Mutating an antibody Fv against a bacterial ArsR-family regulator

The target was a bacterial helix-turn-helix transcriptional regulator of the ArsR family, and the binder was an antibody Fv with a heavy and a light chain. All structures and binding effects described here were computed, and none was measured. Residues are numbered sequentially along each chain.

Target sequence: MDFDKTKNYAREAEILKALGHPVRLKIVAGLLSETCNVKKIWECLELPQATVSQHLALLKSKGIIEGHRTGVEVFYTVISDDARRIVQAVFQLSNPL

Starting design: VH: QVQLVQSGAEVKKPGSSVKVSCKASGGIYGIIYISWVRQAPGQGLEWMGWIKLLRGTANYAQKFQGRVIITADESSNTAYMELNSLKSEDTAVYYCAKLRLGFDFSTFKFSFTGFSIWGQGTMVTVSS VL: DIVLTQTPLSLPVSLGDQASISCRSSQSLLDNNGNTQLHWYLQKPGQSPKLLIYKVSNRYSGVPDRFSGSGSGTDFTLKISRVEAEDLGVYFCSQDKNTTSITFGAGTKLELK

Predicted starting complex, target first:
């Protein structure tokens, strides 16, 4: 395999490390769907708010998600294309293609 | 909320090809599957295929395999549907529609939950 | 392909009537995960289709509670408890149990008598 010598793989590795946690995978999968990309995502995930908030902060710091404030509420979205692809590969569509 | 805007109406001769665009805009942060569905005048809906906007492989209905090409341009969040070897029976309104995506935390799988957002439709008329 | 058969093809009603539309599939729409992949759409004259009900009985956002879906396996029903003028149009059922072979019923036209 002939790698592009100008490509830095460190960012991809950081994304894989950030997703290497059950709670963070659950958060990202939830945010990518339309059944759990709601306000108060911790309620959808059935996890304590404090636990979810810690993982949201880590995902945000790694550029995987972004917060959007509307008044007093914050919505999170997945902004990393690599994270989207990784989560989709791990959690496939119900009827495999 | 995602919005889907399609290219304008087209009039084509039999044997030619048509390429319809579908630009997704607004909240395009999740996994976006764009499907193509057509409707001949006074008829029902016919699914043609779908694609993921981000580096997706297209999937085609068997009826259209070999005649339809569905592609996506990641930089513009635009899907395209190209139908070749047009016949008069291909006269229809062509819709793009976003497949709504759900995630099941008990099975750890994504599933489709219907076509939630539709483009305005593109009339393609094939006449000799 | 999974064939969806809708009955009736035309349903004349008066405003305020109850309406019931049947969709039958050629095979079970229950997938390996316990989901039944049957959805309902309304297409009003001159408009794009709009999602009403997903996975048999779940109302999509903004859909009035006079719409309800039921059924299992191969037999499904959409009910409208009190038809309003805005409900007139063509109703389609659809399945995506096989995500590479999505199909629609032929439609049921809900129209005034």
């Amino acid at each position: 395999m002939d790698f592009d010598k100008t490509k830095n793989y460190a960012r991809e590795a950081e994304i894989l490390k950030a997703l290497g946690h059950p709670v963070r995978l659950k958060i990202v999968a939830g945010l990518l769907s339309e059944t759990c990309n709601v306000k108060k995502i911790w309620e959808c995930l059935e996890l304590p708010q404090a636990t979810v908030s810690q993982h949201l902060a880590l995902l945000k710091s790694k550029g995987i998600i972004e917060g959007h404030r509307t008044g007093v509420e914050v919505f999170y979205t997945v902004i990393s294309d690599d994270a989207r692809r990784i989560v989709q590969a791990v959690f496939q569509l119900s009827n495999p293609l | 909320q995602v919005q889907l805007v399609q290219s304008g109406a087209e009039v084509k001769k039999p044997g030619s090809s048509v390429k319809v665009s579908c630009k997704a805009s607004g909240g395009i942060y999740g996994i976006i599957y764009i499907s193509w569905v057509r409707q001949a005048p006074g008829q029902g809906l016919e699914w043609m295929g779908w694609i993921k906007l981000l580096r997706g492989t297209a999937n085609y209905a068997q009826k259209f395999q070999g005649r339809v090409i569905i592609t996506a341009d990641e930089s513009s969040n635009t899907a395209y549907m190209e139908l070749n070897s047009l016949k008069s029976e291909d006269t229809a309104v062509y819709y793009c529609a976003k497949l709504r995506l759900g995630f099941d935390f008990s099975t750890f799988k994504f599933s489709f939950t219907g076509f939630s957002i539709w483009g305005q439709g593109t009339m393609v008329t094939v006449s000799s | 392909d999974i064939v969806l058969t809708q009955t009736p093809l035309s349903l004349p009603v008066s405003l305020g009537d109850q309406a019931s539309i049947s969709c039958r599939s050629s095979q079970s729409l229950l997938d390996n995960n316990g989901n039944t992949q049957l959805h309902w759409y309304l297409q009003k004259p001159g408009q794009s289709p709009k999602l009403l009900i997903y996975k048999v009985s779940n109302r999509y956002s903004g859909v009035p509670d006079r719409f309800s879906g039921s059924g299992s396996g191969t037999d499904f029903t959409l009910k409208i408890s009190r038809v309003e003028a805005e409900d007139l149009g063509v109703y389609f059922c659809s399945q995506d149990k096989n995500t590479t072979s999505i199909t629609f019923g032929a439609g049921t036209k809900l129209e005034l008598k």

The starting design sat on the target mainly through CDR-H3. Heavy Phe103, Phe105, Phe108, Phe110 and Phe112 covered a surface that included target Ala29, Gly30, Leu45, Val87, Phe91 and Leu93, while heavy Lys98 and Arg100 formed salt bridges with target Glu34. CDR-H1 and CDR-H2 met a neighbouring patch around target Thr77, Arg84, Arg85 and Gln88. This design was the first baseline, the best design so far against which each mutation was compared.

Trial 1. Heavy N59D probably made no real difference to predicted affinity. Neither Asn nor Asp at this CDR-H2 position touched the target steadily, so the new negative charge had no evident partner. A few contacts shifted elsewhere, and the baseline stayed as it was.

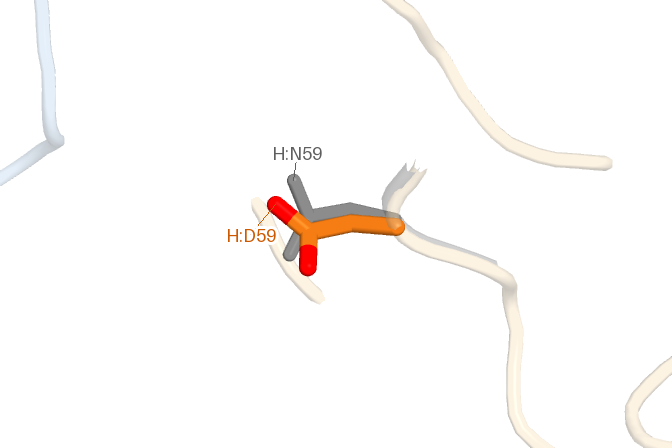
Heavy N59D, with the old binder overlaid on the new pose, the old side chain gray and the new one orange; target residues, blue in the close-ups, are too distant to appear here. Here and below, any dashes link polar atoms that lie close in one sampled model; some don't hold up in repeat predictions, and the text doesn't count them.

Trial 2. Heavy F110I, set against the baseline, was predicted to bind far more weakly and was dropped. In CDR-H3, Phe110 had rested against target Ala29, Val87, Phe91 and Leu93, with a main-chain hydrogen bond to target Gln92. The variant could not be placed reliably on the target. Ile is also hydrophobic, but its smaller, branched shape probably could not fill the space of a flat ring.

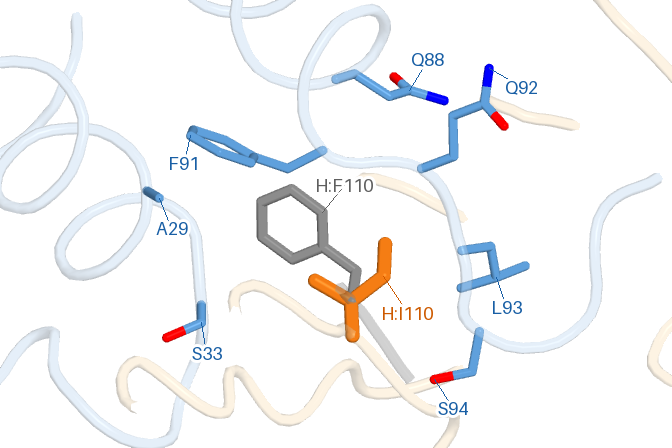
Heavy F110I, overlaid on the earlier design's pose, among target Ala29, Phe91, Gln92 and Leu93.

Trial 3. With heavy F103M, binding was expected to be far poorer, and Phe was kept. This CDR-H3 ring had lain against target Ala29 and Phe91 while its backbone bonded to target Thr35. The Met variant yielded no trustworthy binding arrangement, which suggests that a flexible chain was a poor substitute for a rigid ring beside the target's own aromatic residue.

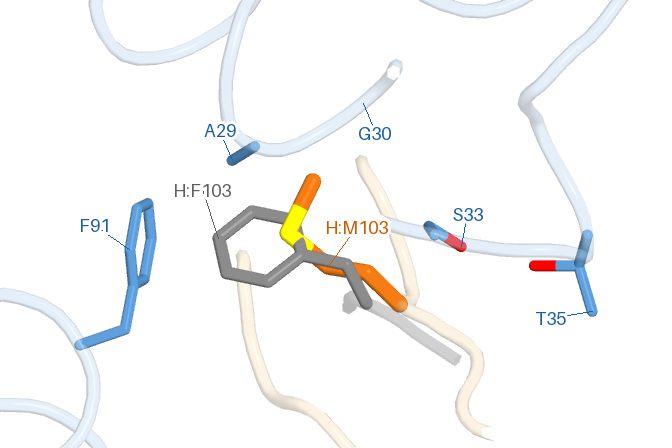
Heavy F103M near target Ala29, Thr35 and Phe91.

Trial 4. Light Q37Y sent predicted affinity sharply up and became the new baseline. Gln37 in CDR-L1 had made no lasting contact, whereas Tyr just grazed Ser94 in the target's C-terminal tail. The ring may have offered the tail a surface to settle against, but so faint a contact does not explain so large a gain.

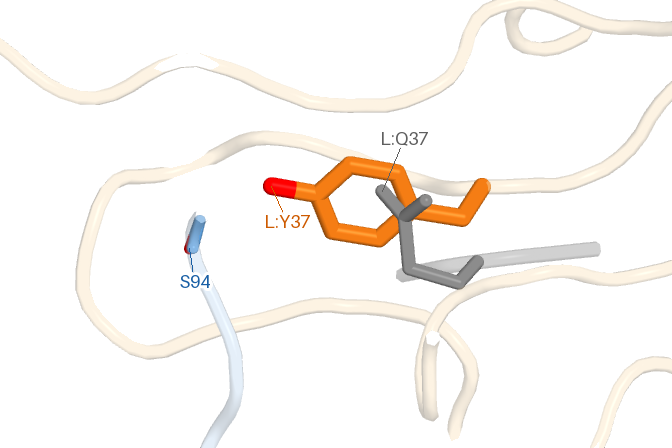
Light Q37Y beside target Ser94.

Trial 5. Heavy S111L reduced the modelled affinity of the complex and was discarded. Both Ser and Leu at this CDR-H3 position only brushed target Leu93 and Ser94, so the added hydrophobic bulk found no new packing. Heavy Arg55 also came near the like-charged target Arg85, though the cause of the loss remained uncertain.

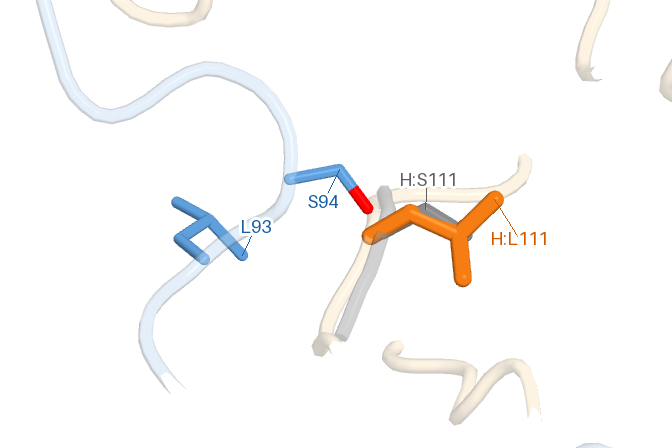
Heavy S111L beside target Leu93 and Ser94.

Trial 6. Swapped into the baseline, heavy F112Q impaired predicted binding and was not kept. Phe112 in CDR-H3 had packed against target Leu93, while Gln merely skimmed target Asn95. The polar amide probably could not replace the ring's hydrophobic cover for the leucine.

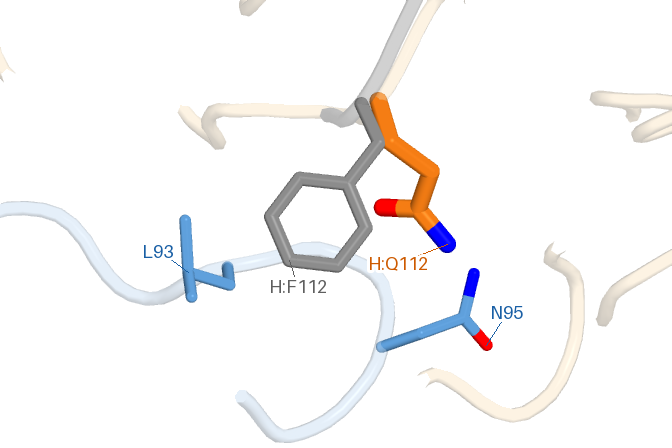
Heavy F112Q with target Leu93 and Asn95.

Trial 7. Light Y54V read as a loss in predicted affinity, so Tyr stayed. Although a framework residue, Tyr54 had leaned on target Thr35, and the shorter Val apparently could not reach it. New contacts elsewhere, including heavy Trp50 with target Leu93, did not make up the difference.

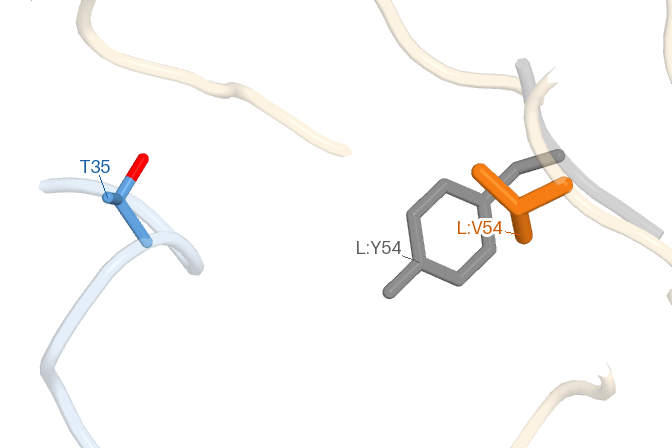
Light Y54V near target Thr35.

Trial 8. Heavy F105W came out far weaker than the baseline in the prediction and was rejected. Phe105 in CDR-H3 had nestled among target Lys26, Gly30, Cys44 and Leu45. Trp kept these contacts and added target Ile41. The larger ring may have crowded a site between helices that already suited Phe, a reminder that touching more residues need not mean fitting better.

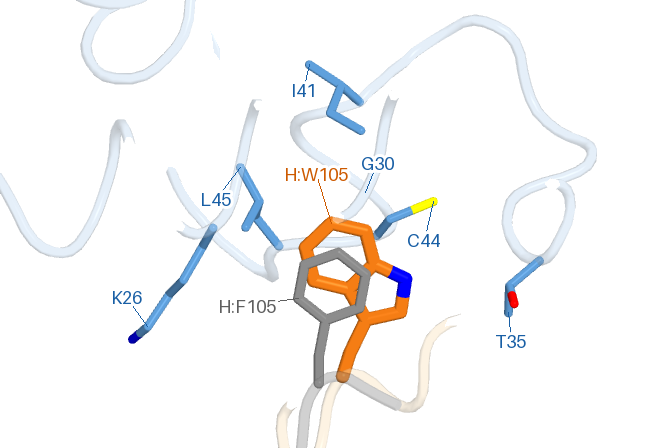
Heavy F105W among target Lys26, Gly30, Ile41, Cys44 and Leu45.

Trial 9. With heavy R55N/light T99G, binding was predicted to be better, and both mutations entered the baseline. In CDR-L3, Thr99 had only grazed target Leu93, Ser94 and Asn95, whereas Gly formed a main-chain hydrogen bond with target Pro96. Heavy Phe112 also gained packing on target Asn95 and Leu97 and a backbone bond to Asn95. Glycine's small size and flexibility may have let the tail lie closer. In CDR-H2, neither Arg55 nor Asn held a steady contact, although the swap removed a positive charge from the vicinity of target Arg85. Neither mutation was tested alone, so the credit cannot be divided.

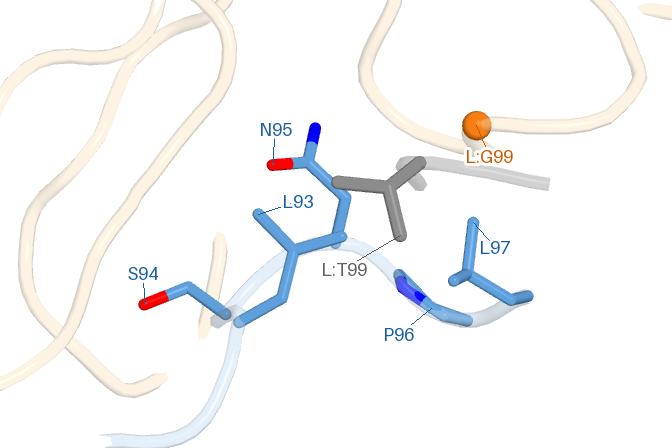
Light T99G alongside the target's tail, from Leu93 to Leu97.

Trial 10. Heavy F108P moved predicted affinity up and was carried forward. Phe108 in CDR-H3 had touched target Lys26 and Phe91, and Pro kept only Phe91. Heavy Phe105 picked up target Cys36, but other packing was lost, including that of heavy Phe110 on target Leu93. The contacts do not account for the gain; proline may have stiffened the loop in a favorable shape.

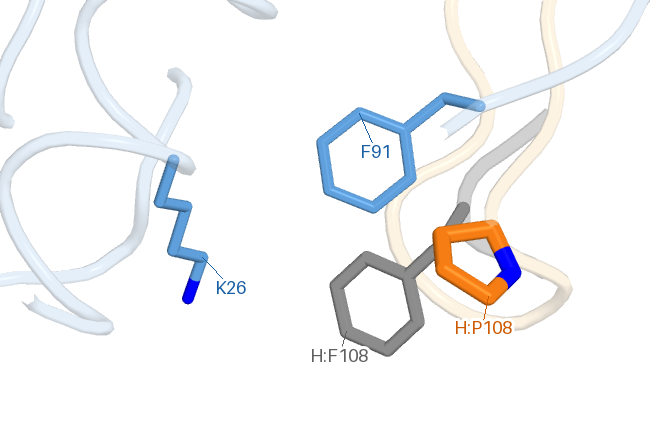
Heavy F108P with target Lys26 and Phe91.

Trial 11. Heavy F103V/F112Y was an affinity-reducing pair in the model and was set aside. Val103 kept target Phe91 but traded target Ala29 for Ser33 and Thr35, and its backbone bond moved from Ser33 to Thr35. Tyr112 retained target Leu93 and the backbone bond to Asn95, while its packing shifted from Asn95 to Leu97. Hydrogen bonds from heavy Arg100 and Leu101 to target Glu34 were lost, although heavy Ser116 gained one. Losing the ring at 103 would fit trial 3, but either mutation could have been responsible.

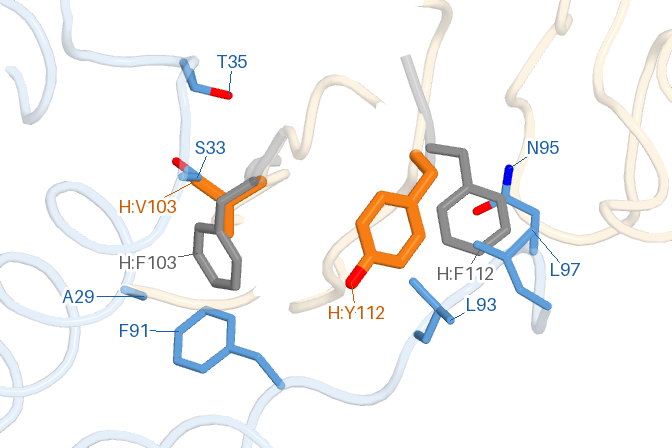
Heavy F103V/F112Y with target Ala29, Ser33, Thr35, Phe91, Leu93, Asn95 and Leu97.

Trial 12. Placed in the baseline, heavy Y29W left predicted binding about the same and was not adopted. Tyr29 in CDR-H1 had rested on target Thr77, and Trp reached target His68 as well. This strand surface seemed to accommodate either ring without rewarding the larger one.

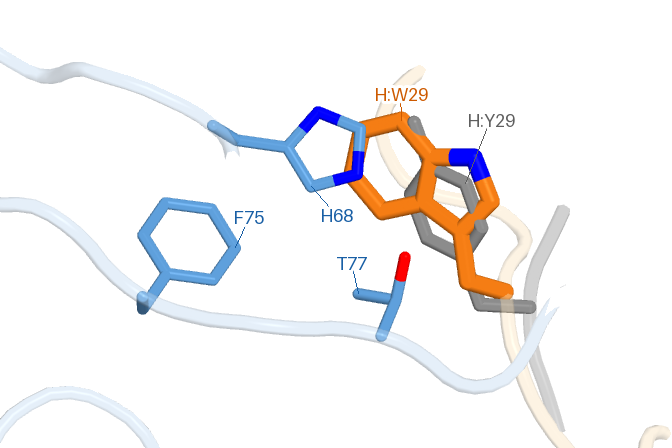
Heavy Y29W near target His68, Phe75 and Thr77.

Trial 13. Light T100S probably had no real effect on predicted affinity, and Thr remained. In CDR-L3, Thr100 had packed against target Leu97, while Ser only brushed Pro96 and Leu97. The missing methyl group apparently contributed little at the very end of the tail.

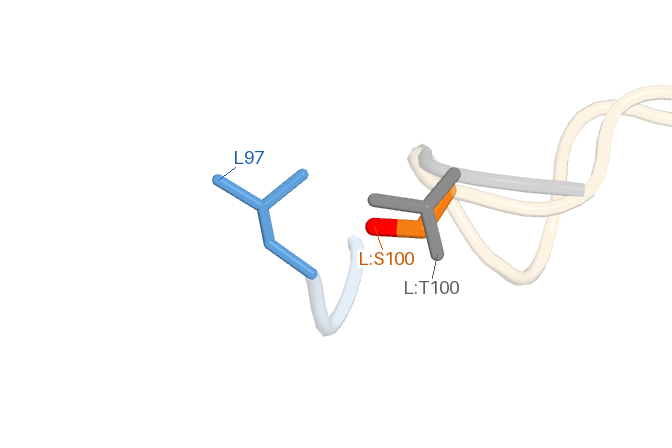
Light T100S beside target Leu97.

Trial 14. Heavy G30A/I31T was predicted to be roughly equivalent to the baseline, which stood. In CDR-H1, Ala30 grazed target Leu32 and Arg84 just as Gly had. Thr31 replaced the packing of Ile on target Gln88 with a hydrogen bond. This polar patch may accept either kind of contact, though the mutations were only tested together.

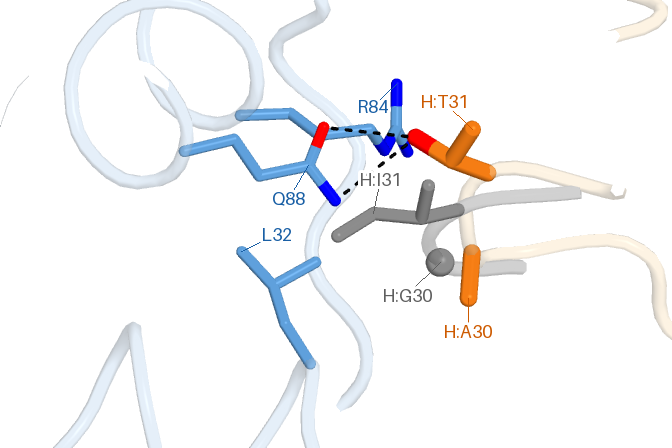
Heavy G30A/I31T near target Leu32, Arg84 and Gln88.

Trial 15. With light D96L, predicted binding was poorer, so Asp was retained. Both residues at this CDR-L3 position bonded to target Asn95 through their backbone. Elsewhere, heavy Phe110 regained target Leu93, but light Tyr54 lost target Thr35, heavy Phe103 lost its bond to target Ser33, and heavy Leu54 lost target Arg85. The local contact does not explain the result; Asp may have helped hold the loop in shape.

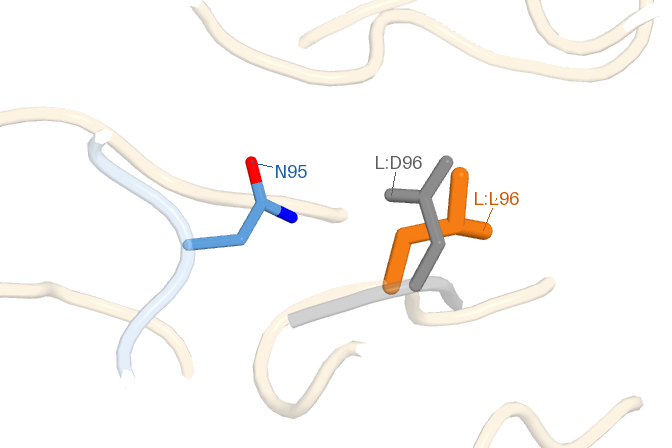
Light D96L beside target Asn95.

Trial 16. Heavy L54W left predicted affinity flat and was not taken up. Leu54 in CDR-H2 had lain against target Asp81 and Arg85, while Trp touched only Arg85. Aromatic rings can pair well with arginine, but no net benefit appeared here.

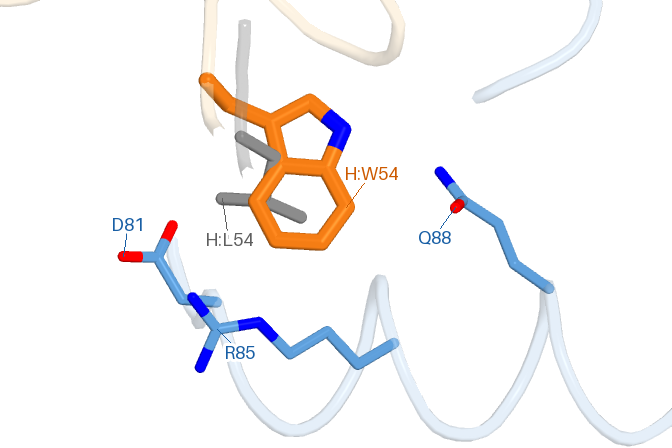
Heavy L54W near target Asp81, Arg85 and Gln88.

Trial 17. Heavy L54Q was about neutral for modelled affinity, and the baseline was unchanged. Gln gave up the packing on target Asp81 and Arg85 and only skimmed target Arg84, while heavy Glu74 moved away from the like-charged Asp81. With Leu, Trp and Gln faring alike, this position probably contributed little.

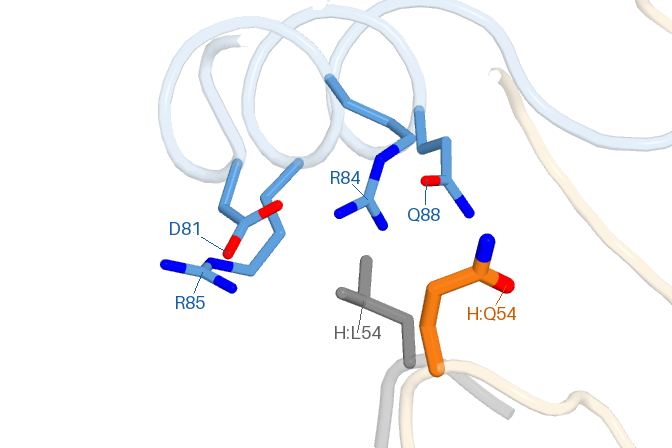
Heavy L54Q near target Asp81, Arg84, Arg85 and Gln88.

The best design was the one from trial 10, carrying heavy R55N/F108P and light Q37Y/T99G. It was predicted to bind far better than the start, with a confidently modelled interface in which light Tyr37 now packed against target Asn95.

Final design: VH: QVQLVQSGAEVKKPGSSVKVSCKASGGIYGIIYISWVRQAPGQGLEWMGWIKLLNGTANYAQKFQGRVIITADESSNTAYMELNSLKSEDTAVYYCAKLRLGFDFSTPKFSFTGFSIWGQGTMVTVSS VL: DIVLTQTPLSLPVSLGDQASISCRSSQSLLDNNGNTYLHWYLQKPGQSPKLLIYKVSNRYSGVPDRFSGSGSGTDFTLKISRVEAEDLGVYFCSQDKNGTSITFGAGTKLELK

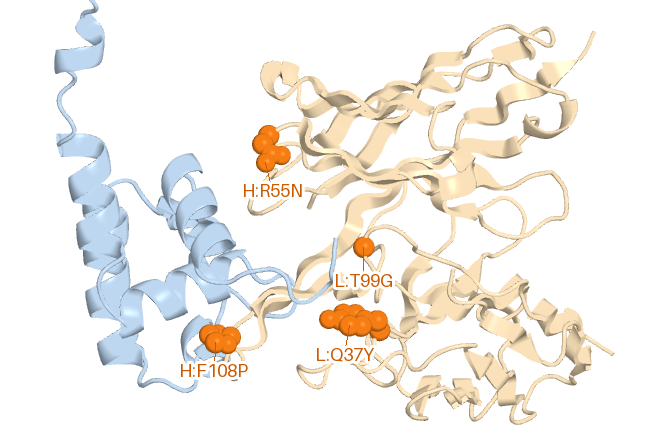
The final complex, with the target pale blue, the binder pale orange and the side chains that differ from the start as orange spheres.

The predictions favored a core of phenylalanines in CDR-H3: heavy Phe103 and Phe110 over target Ala29 and Phe91, Phe105 between target Gly30 and Leu45, and Phe112 on target Leu93. Heavy 108 did better with proline than with an aromatic ring. Around this core, the best design paired heavy Lys98 with target Glu34, set light Tyr54 against target Thr35, and held the target's tail largely through backbone hydrogen bonds. Near that tail, the predictions favored Tyr at light 37, Asp at light 96 and, in company with heavy Asn55, Gly at light 99.

They argued against Met at heavy 103, Ile at 110, the bulkier Trp at 105, polar Gln at 112, Leu at heavy 111 or light 96, and a short side chain at light 54. Heavy 29, 30, 31, 54 and 59 and light 100 tolerated the substitutions tried without a predicted gain. Overall, the predictions favored keeping the closely fitted aromatic core while adjusting the loops that meet the target's tail.